# Fitting a nanobody to an EthD family reductase

The surface this nanobody covers on its target, an EthD family reductase from Rhodococcus, is mostly helical, with a neighbouring strand and loop. Part of it is hydrophobic, made of leucine, methionine and phenylalanine side chains, and part is rich in polar glutamine and glutamate. All structures and binding effects described here are computed, not measured.

Target sequence: MYRLVAAYNHPEDPEKFLEHYRNVHSKLALKQQGIRNYEWGVCSTPDGSTPPHFLVAVCDWDSKEAMLADMASPEGQQGAADLENFAQAGVSFDFYEITKDI

Starting nanobody: EVQLVESGGGVVQPGRSLRLSCAASGFRMEYHNLHWVRQAPGKGLEWIGNIAAFDITYYNPSLKSLVTISRDDSTNTLYLQMNSLRAEDTAIYYCARTDYDDDDGEPSLYWGKGTLVTVSS

Folding the sequences together gives this model.
């Protein structure tokens, strides 16, 4: 199982970010045929302070090869191109093979 | 507006290397799928390869050992490195960006104007 974690920086307008993410971006991401799990959330901290990132999204594929196939597909390319429409404050990406201890 | 401007073409001797550039404006290159395509005199278009998000590259299998695609997101510039050039590499070289705004069925491409590479002794 291969995972992408996308961490979005705090946008100038969080409400507009969420409107676009919920109504447009997440639906584009789900068009990718190889995705096995897709989840996201608005970040918080245990003490109520401002978290380092605004929103984190997690995508899983069966393998690195399955992820690369989605990234080469029209659906994956359209999803990546959409970042320009809402992620102006920046986003970082981590890719890794999952090691499960439970 | 979306613009793509190729440069670095010219006359080059066989066996030499050449790097072509494609300067982009009107969009952030790092999120888009960008292609190199060439057209030899009297021939159809030949796809060389592309670079997608996360710098993931794909190549025409017949050219894979001879070319390298890269980009510099800080300068919004796409590159094509070509090695061991031969007369058959004489062509107009185009960069292109996938356009998702055209319709739901098939994406189309925004094309540059091309740069001519002539491999001649």
């Amino acid at each position: 199982m291969y995972r992408l974690v996308a961490a979005y920086n705090h946008p100038e307008d969080p409400e507009k970010f969420l409107e676009h993410y919920r109504n447009v971006h997440s639906k584009l991401a789900l068009k990718q045929q190889g995705i096995r799990n897709y989840e996201w959330g608005v970040c918080s901290t245990p003490d109520g302070s401002t978290p380092p990132h605004f929103l984190v999204a997690v995508c899983d594929w069966d393998s690195k090869e399955a992820m690369l196939a989605d990234m080469a597909s029209p659906e994956g390319q359209q999803g990546a191109a959409d970042l320009e429409n809402f992620a102006q404050a920046g986003v970082s990406f981590d890719f890794y093979e999952i090691t499960k201890d439970i | 507006e979306v613009q793509l401007v190729e440069s670095g073409g010219g006359v080059v001797q066989p066996g030499r290397s050449l790097r072509l550039s494609c300067a982009a404006s009107g969009f952030r290159m790092e999120y888009h799928n960008l292609h190199w395509v060439r057209q030899a005199p009297g021939k159809g278009l030949e796809w060389i390869g592309n670079i997608a998000a996360f710098d993931i590259t794909y190549y025409n299998p017949s050219l894979k050992s001879l070319v390298t695609i890269s980009r510099d997101d800080s300068t919004n510039t796409l590159y094509l490195q070509m090695n061991s050039l031969r007369a058959e590499d004489t062509a107009i070289y185009y960069c292109a960006r996938t356009d998702y705004d055209d319709d739901d069925g098939e994406p189309s491409l925004y094309w540059g104007k091309g740069t001519l590479v002539t491999v001649s002794s």

Residues are numbered sequentially along each chain, not by an antibody scheme. In the binder's CDR1, Arg28 and His32 hydrogen bond to target Glu84, and Asn33 to target Gln77, while Tyr31 lies against target Leu83 and Glu84. In CDR2, Phe54, Ile56 and Tyr58 together cover target Leu68, Met71, Ala72, Phe93 and Phe95. From CDR3, Tyr100 meets target Gln77 and Gln78. Each round makes substitutions in the binder and is compared with the running best.

## Round 1: Ala52Leu

What happens when Ala52Leu enlarges a side chain in CDR2?

Prediction: The effect is strongly positive. Ala52 only grazes target Met71, whereas leucine rests against target Ala72 and Gln77. The larger nonpolar group probably fills space that a methyl leaves empty. This design becomes the running best.

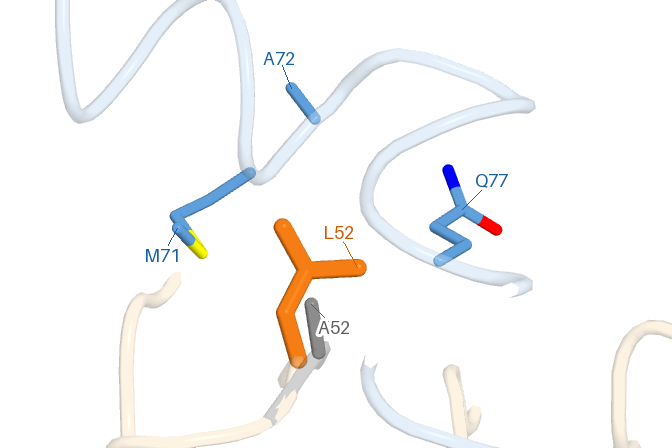
Ala52Leu is shown with the old side chain in gray, the new one in orange, and target Met71, Ala72 and Gln77 in blue. Each close-up shows one of several predicted models, with close polar atoms joined by dashes; the text goes by what most predictions agree on, which may be fewer bonds.

## Round 2: Gly105Leu

How does a leucine fare in CDR3, through Gly105Leu?

Prediction: The effect is neutral. Neither residue keeps contact with the target, so the added hydrophobic surface seems to have nothing to cover. Gly105 stays.

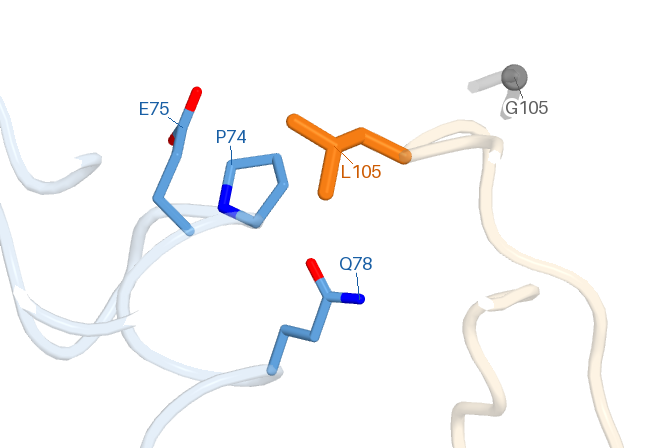
Gly105Leu appears with target Pro74, Glu75 and Gln78, the old binder laid onto the new pose.

## Round 3: His32Tyr/Ile56Arg

What comes of His32Tyr/Ile56Arg, a larger ring in CDR1 and a positive charge in CDR2?

Prediction: The pair has a large negative effect and is dropped. Beforehand, His32 touches target Ala81 and hydrogen bonds to Glu84, while Ile56 sits on target Leu68 and Met71. The variant cannot be placed reliably, so its contacts are unknown. A charge facing that hydrophobic patch is a plausible cause, but this round cannot separate the substitutions.

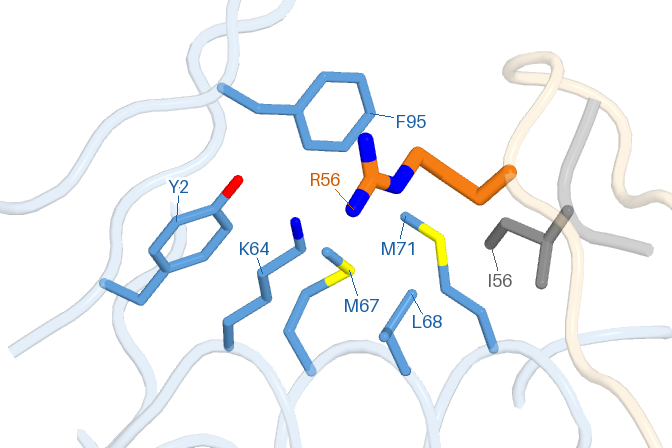
Ile56Arg is shown among target residues including Lys64, Met67, Leu68, Met71 and Phe95.

## Round 4: Asn33Thr/Leu34Met

Does changing two CDR1 neighbours with Asn33Thr/Leu34Met make a difference?

Prediction: There is essentially no effect. Threonine, also small and polar, preserves asparagine's packing and hydrogen bond with target Gln77. Position 34 has no lasting target contact either way, and binder His32 slips off target Ala81. Neither substitution is carried forward.

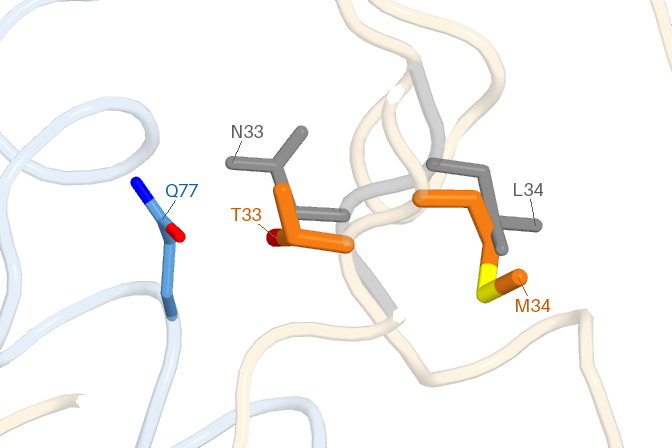
Asn33Thr/Leu34Met is shown with target Gln77.

## Round 5: Tyr31Glu/Leu52Val

Where does Tyr31Glu/Leu52Val lead, with an acid in CDR1 and a branched valine in CDR2?

Prediction: The effect is sharply negative, and the running best stands. Tyr31 had covered target Leu83 and Glu84, and Leu52 target Ala72 and Gln77; the variant yields no trustworthy arrangement. Glutamate might repel target Glu84, and valine may lack leucine's reach. Either or both could be responsible.

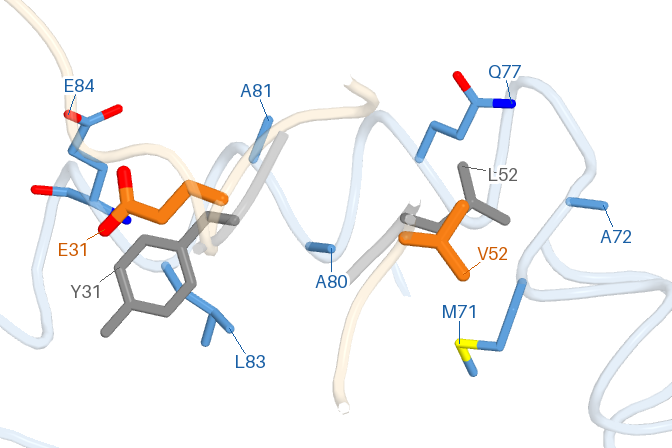
Tyr31Glu/Leu52Val is laid onto the earlier pose, near target Ala72, Gln77, Ala81, Leu83 and Glu84.

## Round 6: Phe54Asn/Thr98Leu

What if Phe54Asn/Thr98Leu makes CDR2 more polar and CDR3 less so?

Prediction: A large negative effect follows, and both are discarded. Binder Phe54 had nestled against target Met71, Phe93 and Phe95, while Thr98 only brushed target Gln77. The new complex is too uncertain to read. A small amide is probably a poor replacement for a ring in this nonpolar cluster, though crowding by Leu98 could contribute.

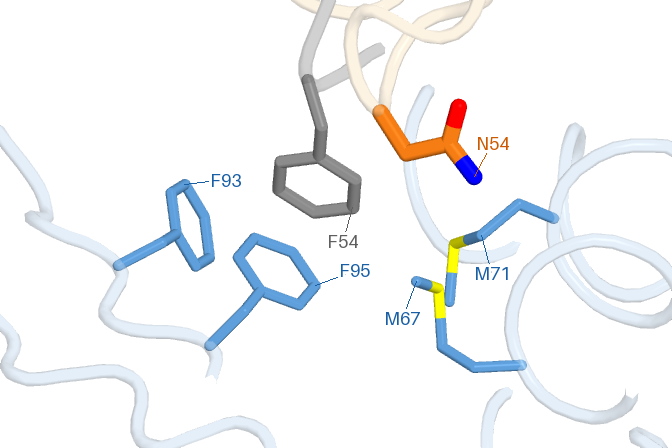
Phe54Asn is laid onto the earlier pose beside target Met67, Met71, Phe93 and Phe95.

## Round 7: Tyr58Lys

How does Tyr58Lys, trading a CDR2 ring for a flexible charged chain, turn out?

Prediction: Its effect is negligible. Tyr58 leans on target Ala72 in the running best, and lysine finds no steady partner. That contact therefore appears dispensable, but with nothing gained, Tyr58 remains.

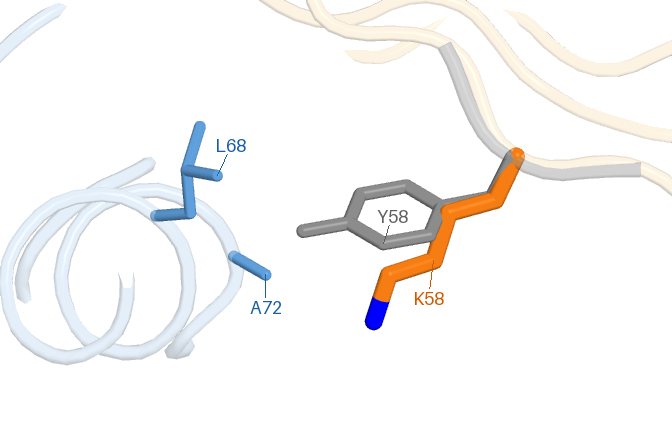
Tyr58Lys is shown with target Leu68 and Ala72.

## Round 8: Leu52Ala/Thr98Val

What does Leu52Ala/Thr98Val do, restoring the CDR2 alanine and swapping a CDR3 hydroxyl for a methyl?

Prediction: The effect is heavily negative. Position 52 loses its hold on target Ala72 and Gln77, and position 98 its faint touch on Gln77. Binder Tyr100 also loses its hydrogen bond to target Gln77 and its packing against Gln78. Round 1 points to the missing leucine as the likely cause. The pair is not kept.

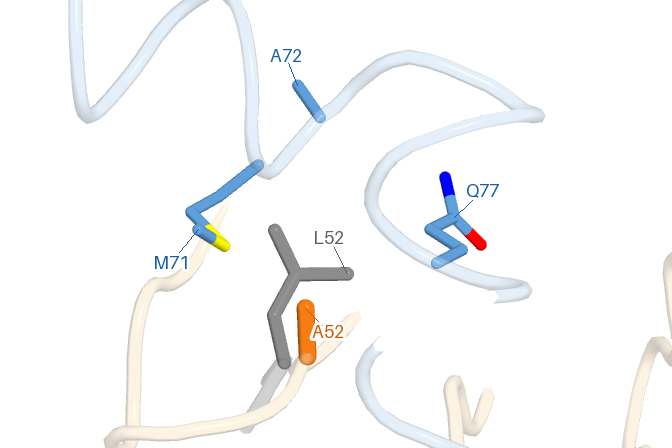
Leu52Ala is shown with target Met71, Ala72 and Gln77.

## Round 9: Phe54Ser/Thr98Ser

What follows when Phe54Ser/Thr98Ser puts serine in both CDR2 and CDR3?

Prediction: Together they have a strongly negative effect and are set aside. No dependable model shows what replaces the contacts of Phe54 with target Met71, Phe93 and Phe95, or the light touch of Thr98 on target Gln77. Both variants lacking the ring fare badly, which suggests it matters, although both also alter position 98.

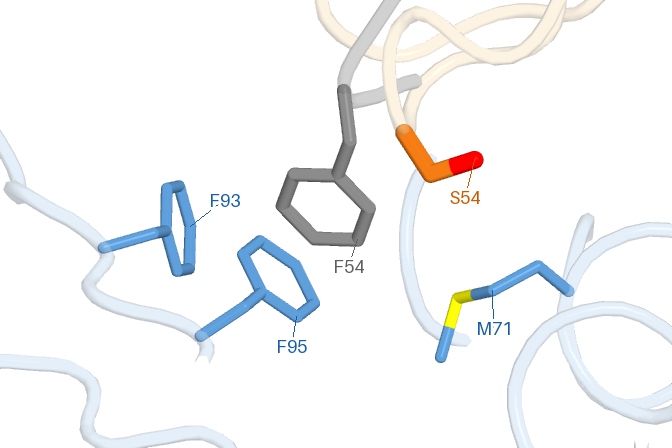
Phe54Ser is laid onto the earlier pose next to target Met71, Phe93 and Phe95.

## Round 10: His32Tyr

What does the CDR1 substitution His32Tyr do alone?

Prediction: The effect is neutral, so His32 stays. Tyrosine keeps the contact with target Ala81 and the hydrogen bond to Glu84, and also lies against Glu84. Either ring can donate a hydrogen bond, which may explain the tolerance. This implicates Ile56Arg in the loss of round 3.

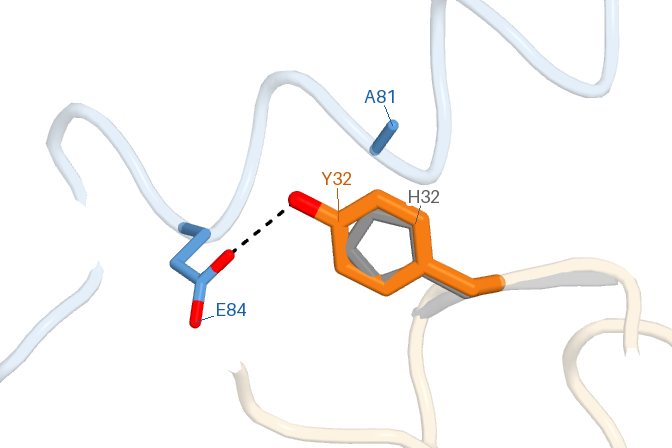
His32Tyr is shown with target Ala81 and Glu84.

## Round 11: Asp102Arg

Does reversing a CDR3 charge with Asp102Arg shift the outcome?

Prediction: No appreciable effect emerges. Neither side chain settles on the target, so the charge probably faces solvent. The running best keeps Asp102.

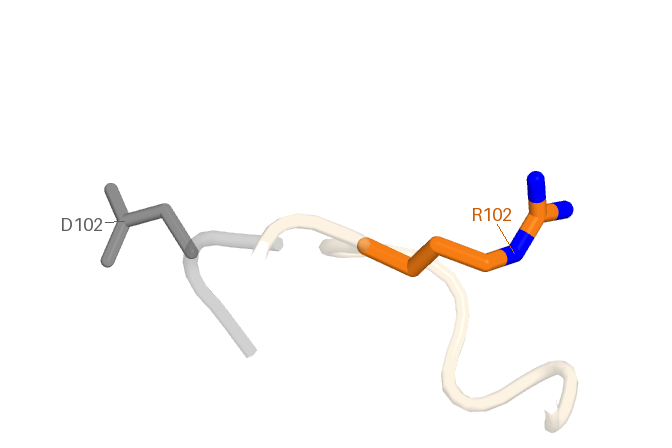
Asp102Arg is shown with the old binder laid onto the new pose and no target residue near enough to draw.

## Round 12: Tyr31Thr

How does CDR1 respond to the smaller side chain of Tyr31Thr?

Prediction: The effect is negative and large. Threonine retains the backbone-to-backbone hydrogen bond with target Ala81 and the contact with Leu83, but no longer covers Glu84. Binder His32 also loses its hydrogen bond to that glutamate. The tyrosine ring may both supply packing and hold this polar contact in place. Tyr31 is retained.

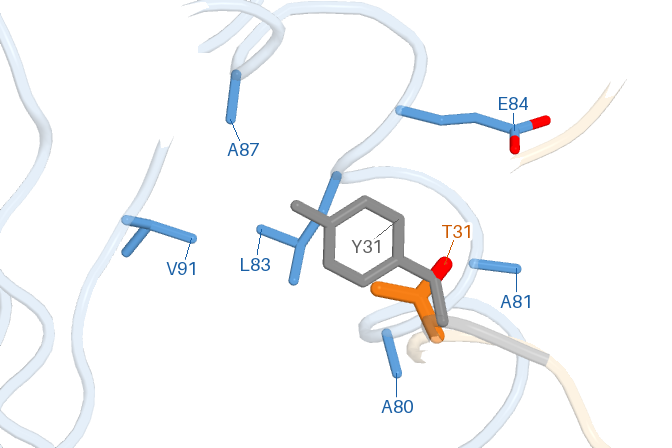
Tyr31Thr is shown with target Ala80, Ala81, Leu83, Glu84, Ala87 and Val91.

## Round 13: Leu52Asn/Tyr100Asn

What results from Leu52Asn/Tyr100Asn, which places amides in CDR2 and CDR3?

Prediction: A steeply negative effect rules the pair out. Leu52 had met target Ala72 and Gln77, while Tyr100 spanned target Pro74, Gln77 and Gln78 and hydrogen bonded to Gln77. The variant's position on the target is unresolved. Short polar side chains probably cannot replace so much packing, but each one's share is unknown.

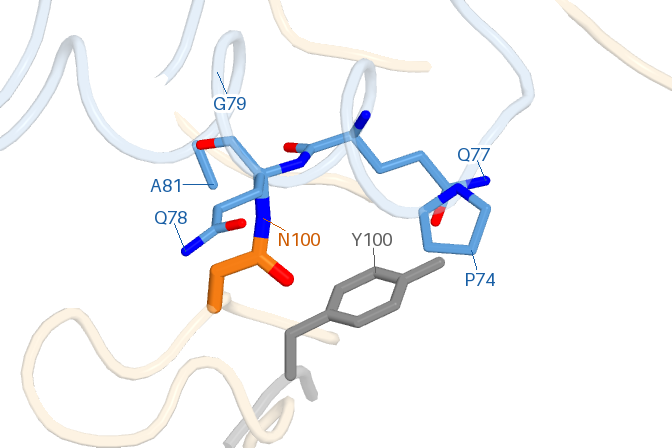
Tyr100Asn is shown with target Pro74, Gln77, Gln78, Gly79 and Ala81.

## Round 14: Ile56Leu

Does moving a branch point in CDR2 with Ile56Leu matter?

Prediction: The effect is close to nil. Leucine covers target Leu68 and Met71 just as isoleucine does. Taken with the arginine variant, this suggests that hydrophobic character matters more here than exact shape. Ile56 stays.

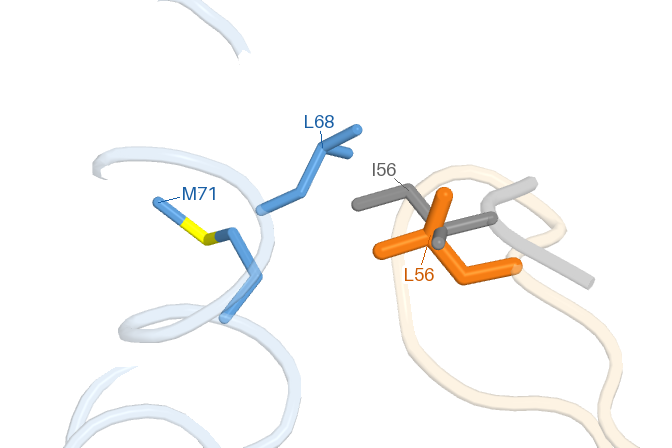
Ile56Leu is shown with target Leu68 and Met71.

## Round 15: Asn33Thr/Thr98Val

What happens when Asn33Thr/Thr98Val joins CDR1 and CDR3 substitutions previously tried with other partners?

Prediction: The effect is positive, and this becomes the running best. Thr33 maintains the hydrogen bond and packing with target Gln77, while Val98 gives up threonine's marginal touch there. Binder Leu52 loses contact with Gln77 too, and binder Tyr100 loses its hydrogen bond to target Gln77 and its packing against Gln78.

These contacts do not explain the gain. The substitutions may help the binder's loops settle, but neither is tested alone, so the credit belongs to the pair.

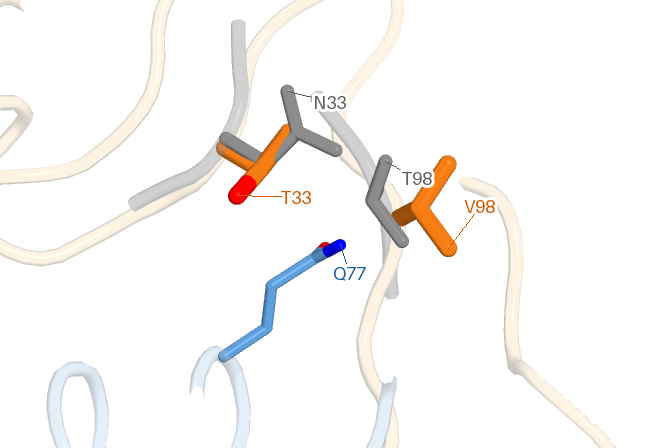
Asn33Thr/Thr98Val is shown with target Gln77.

## Round 16: Asp103Gly

What does removing an acidic CDR3 side chain with Asp103Gly do?

Prediction: The effect is about neutral. Asp103 has no stable target contact, and glycine only skims target Gln78, apparently too lightly to matter. The substitution is not adopted.

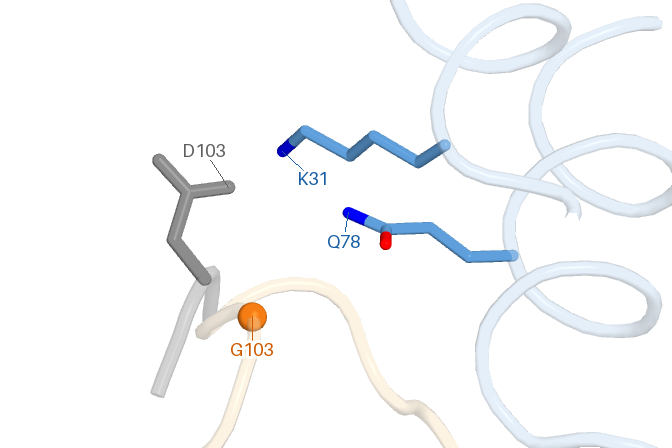
Asp103Gly is shown with target Lys31 and Gln78.

## The resulting design: Asn33Thr/Ala52Leu/Thr98Val

The best design overall is that of round 15: EVQLVESGGGVVQPGRSLRLSCAASGFRMEYHTLHWVRQAPGKGLEWIGNILAFDITYYNPSLKSLVTISRDDSTNTLYLQMNSLRAEDTAIYYCARVDYDDDDGEPSLYWGKGTLVTVSS

Its predicted binding is far better than that of the starting nanobody, and its interface is modelled with moderate confidence. Binder Tyr100 now rests on target Pro74 and Gln77, and both it and binder Asp101 make backbone hydrogen bonds to target Gln78.

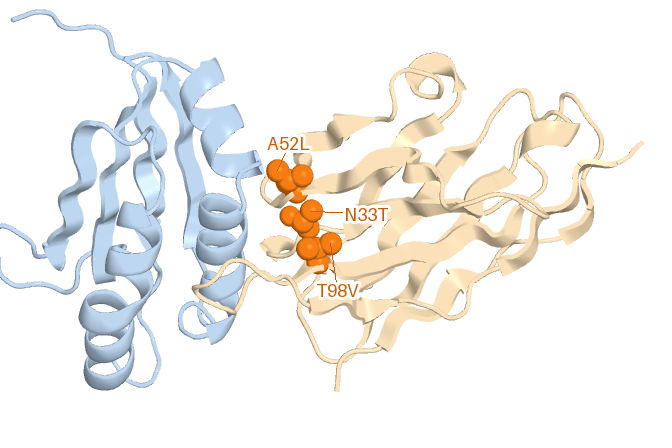
The whole complex shows the target in pale blue and the binder in pale orange, with the Asn33Thr/Ala52Leu/Thr98Val side chains as orange spheres.

## What this target wants from a binder

The predictions favor a hydrophobic CDR2. Leucine at binder position 52, reaching target Ala72, gives the clearest gain. Isoleucine or leucine suits position 56, over target Leu68 and Met71. An aromatic ring at 54 appears to suit target Met71, Phe93 and Phe95, though that evidence comes from paired substitutions.

On the more polar side, they favor tyrosine at 31 across target Leu83 and Glu84, a hydrogen-bonding histidine or tyrosine at 32, and a small polar residue at 33 facing target Gln77, best as threonine paired with valine at 98. Binder Tyr100 seems worth keeping for its packing, although it is never changed alone.

The predictions argue against shrinking positions 31 and 52, and probably against small polar residues at 54 or arginine at 56. The substitutions tried at 58, 102, 103 and 105, which make little or no contact with the target, leave expected binding about where it was.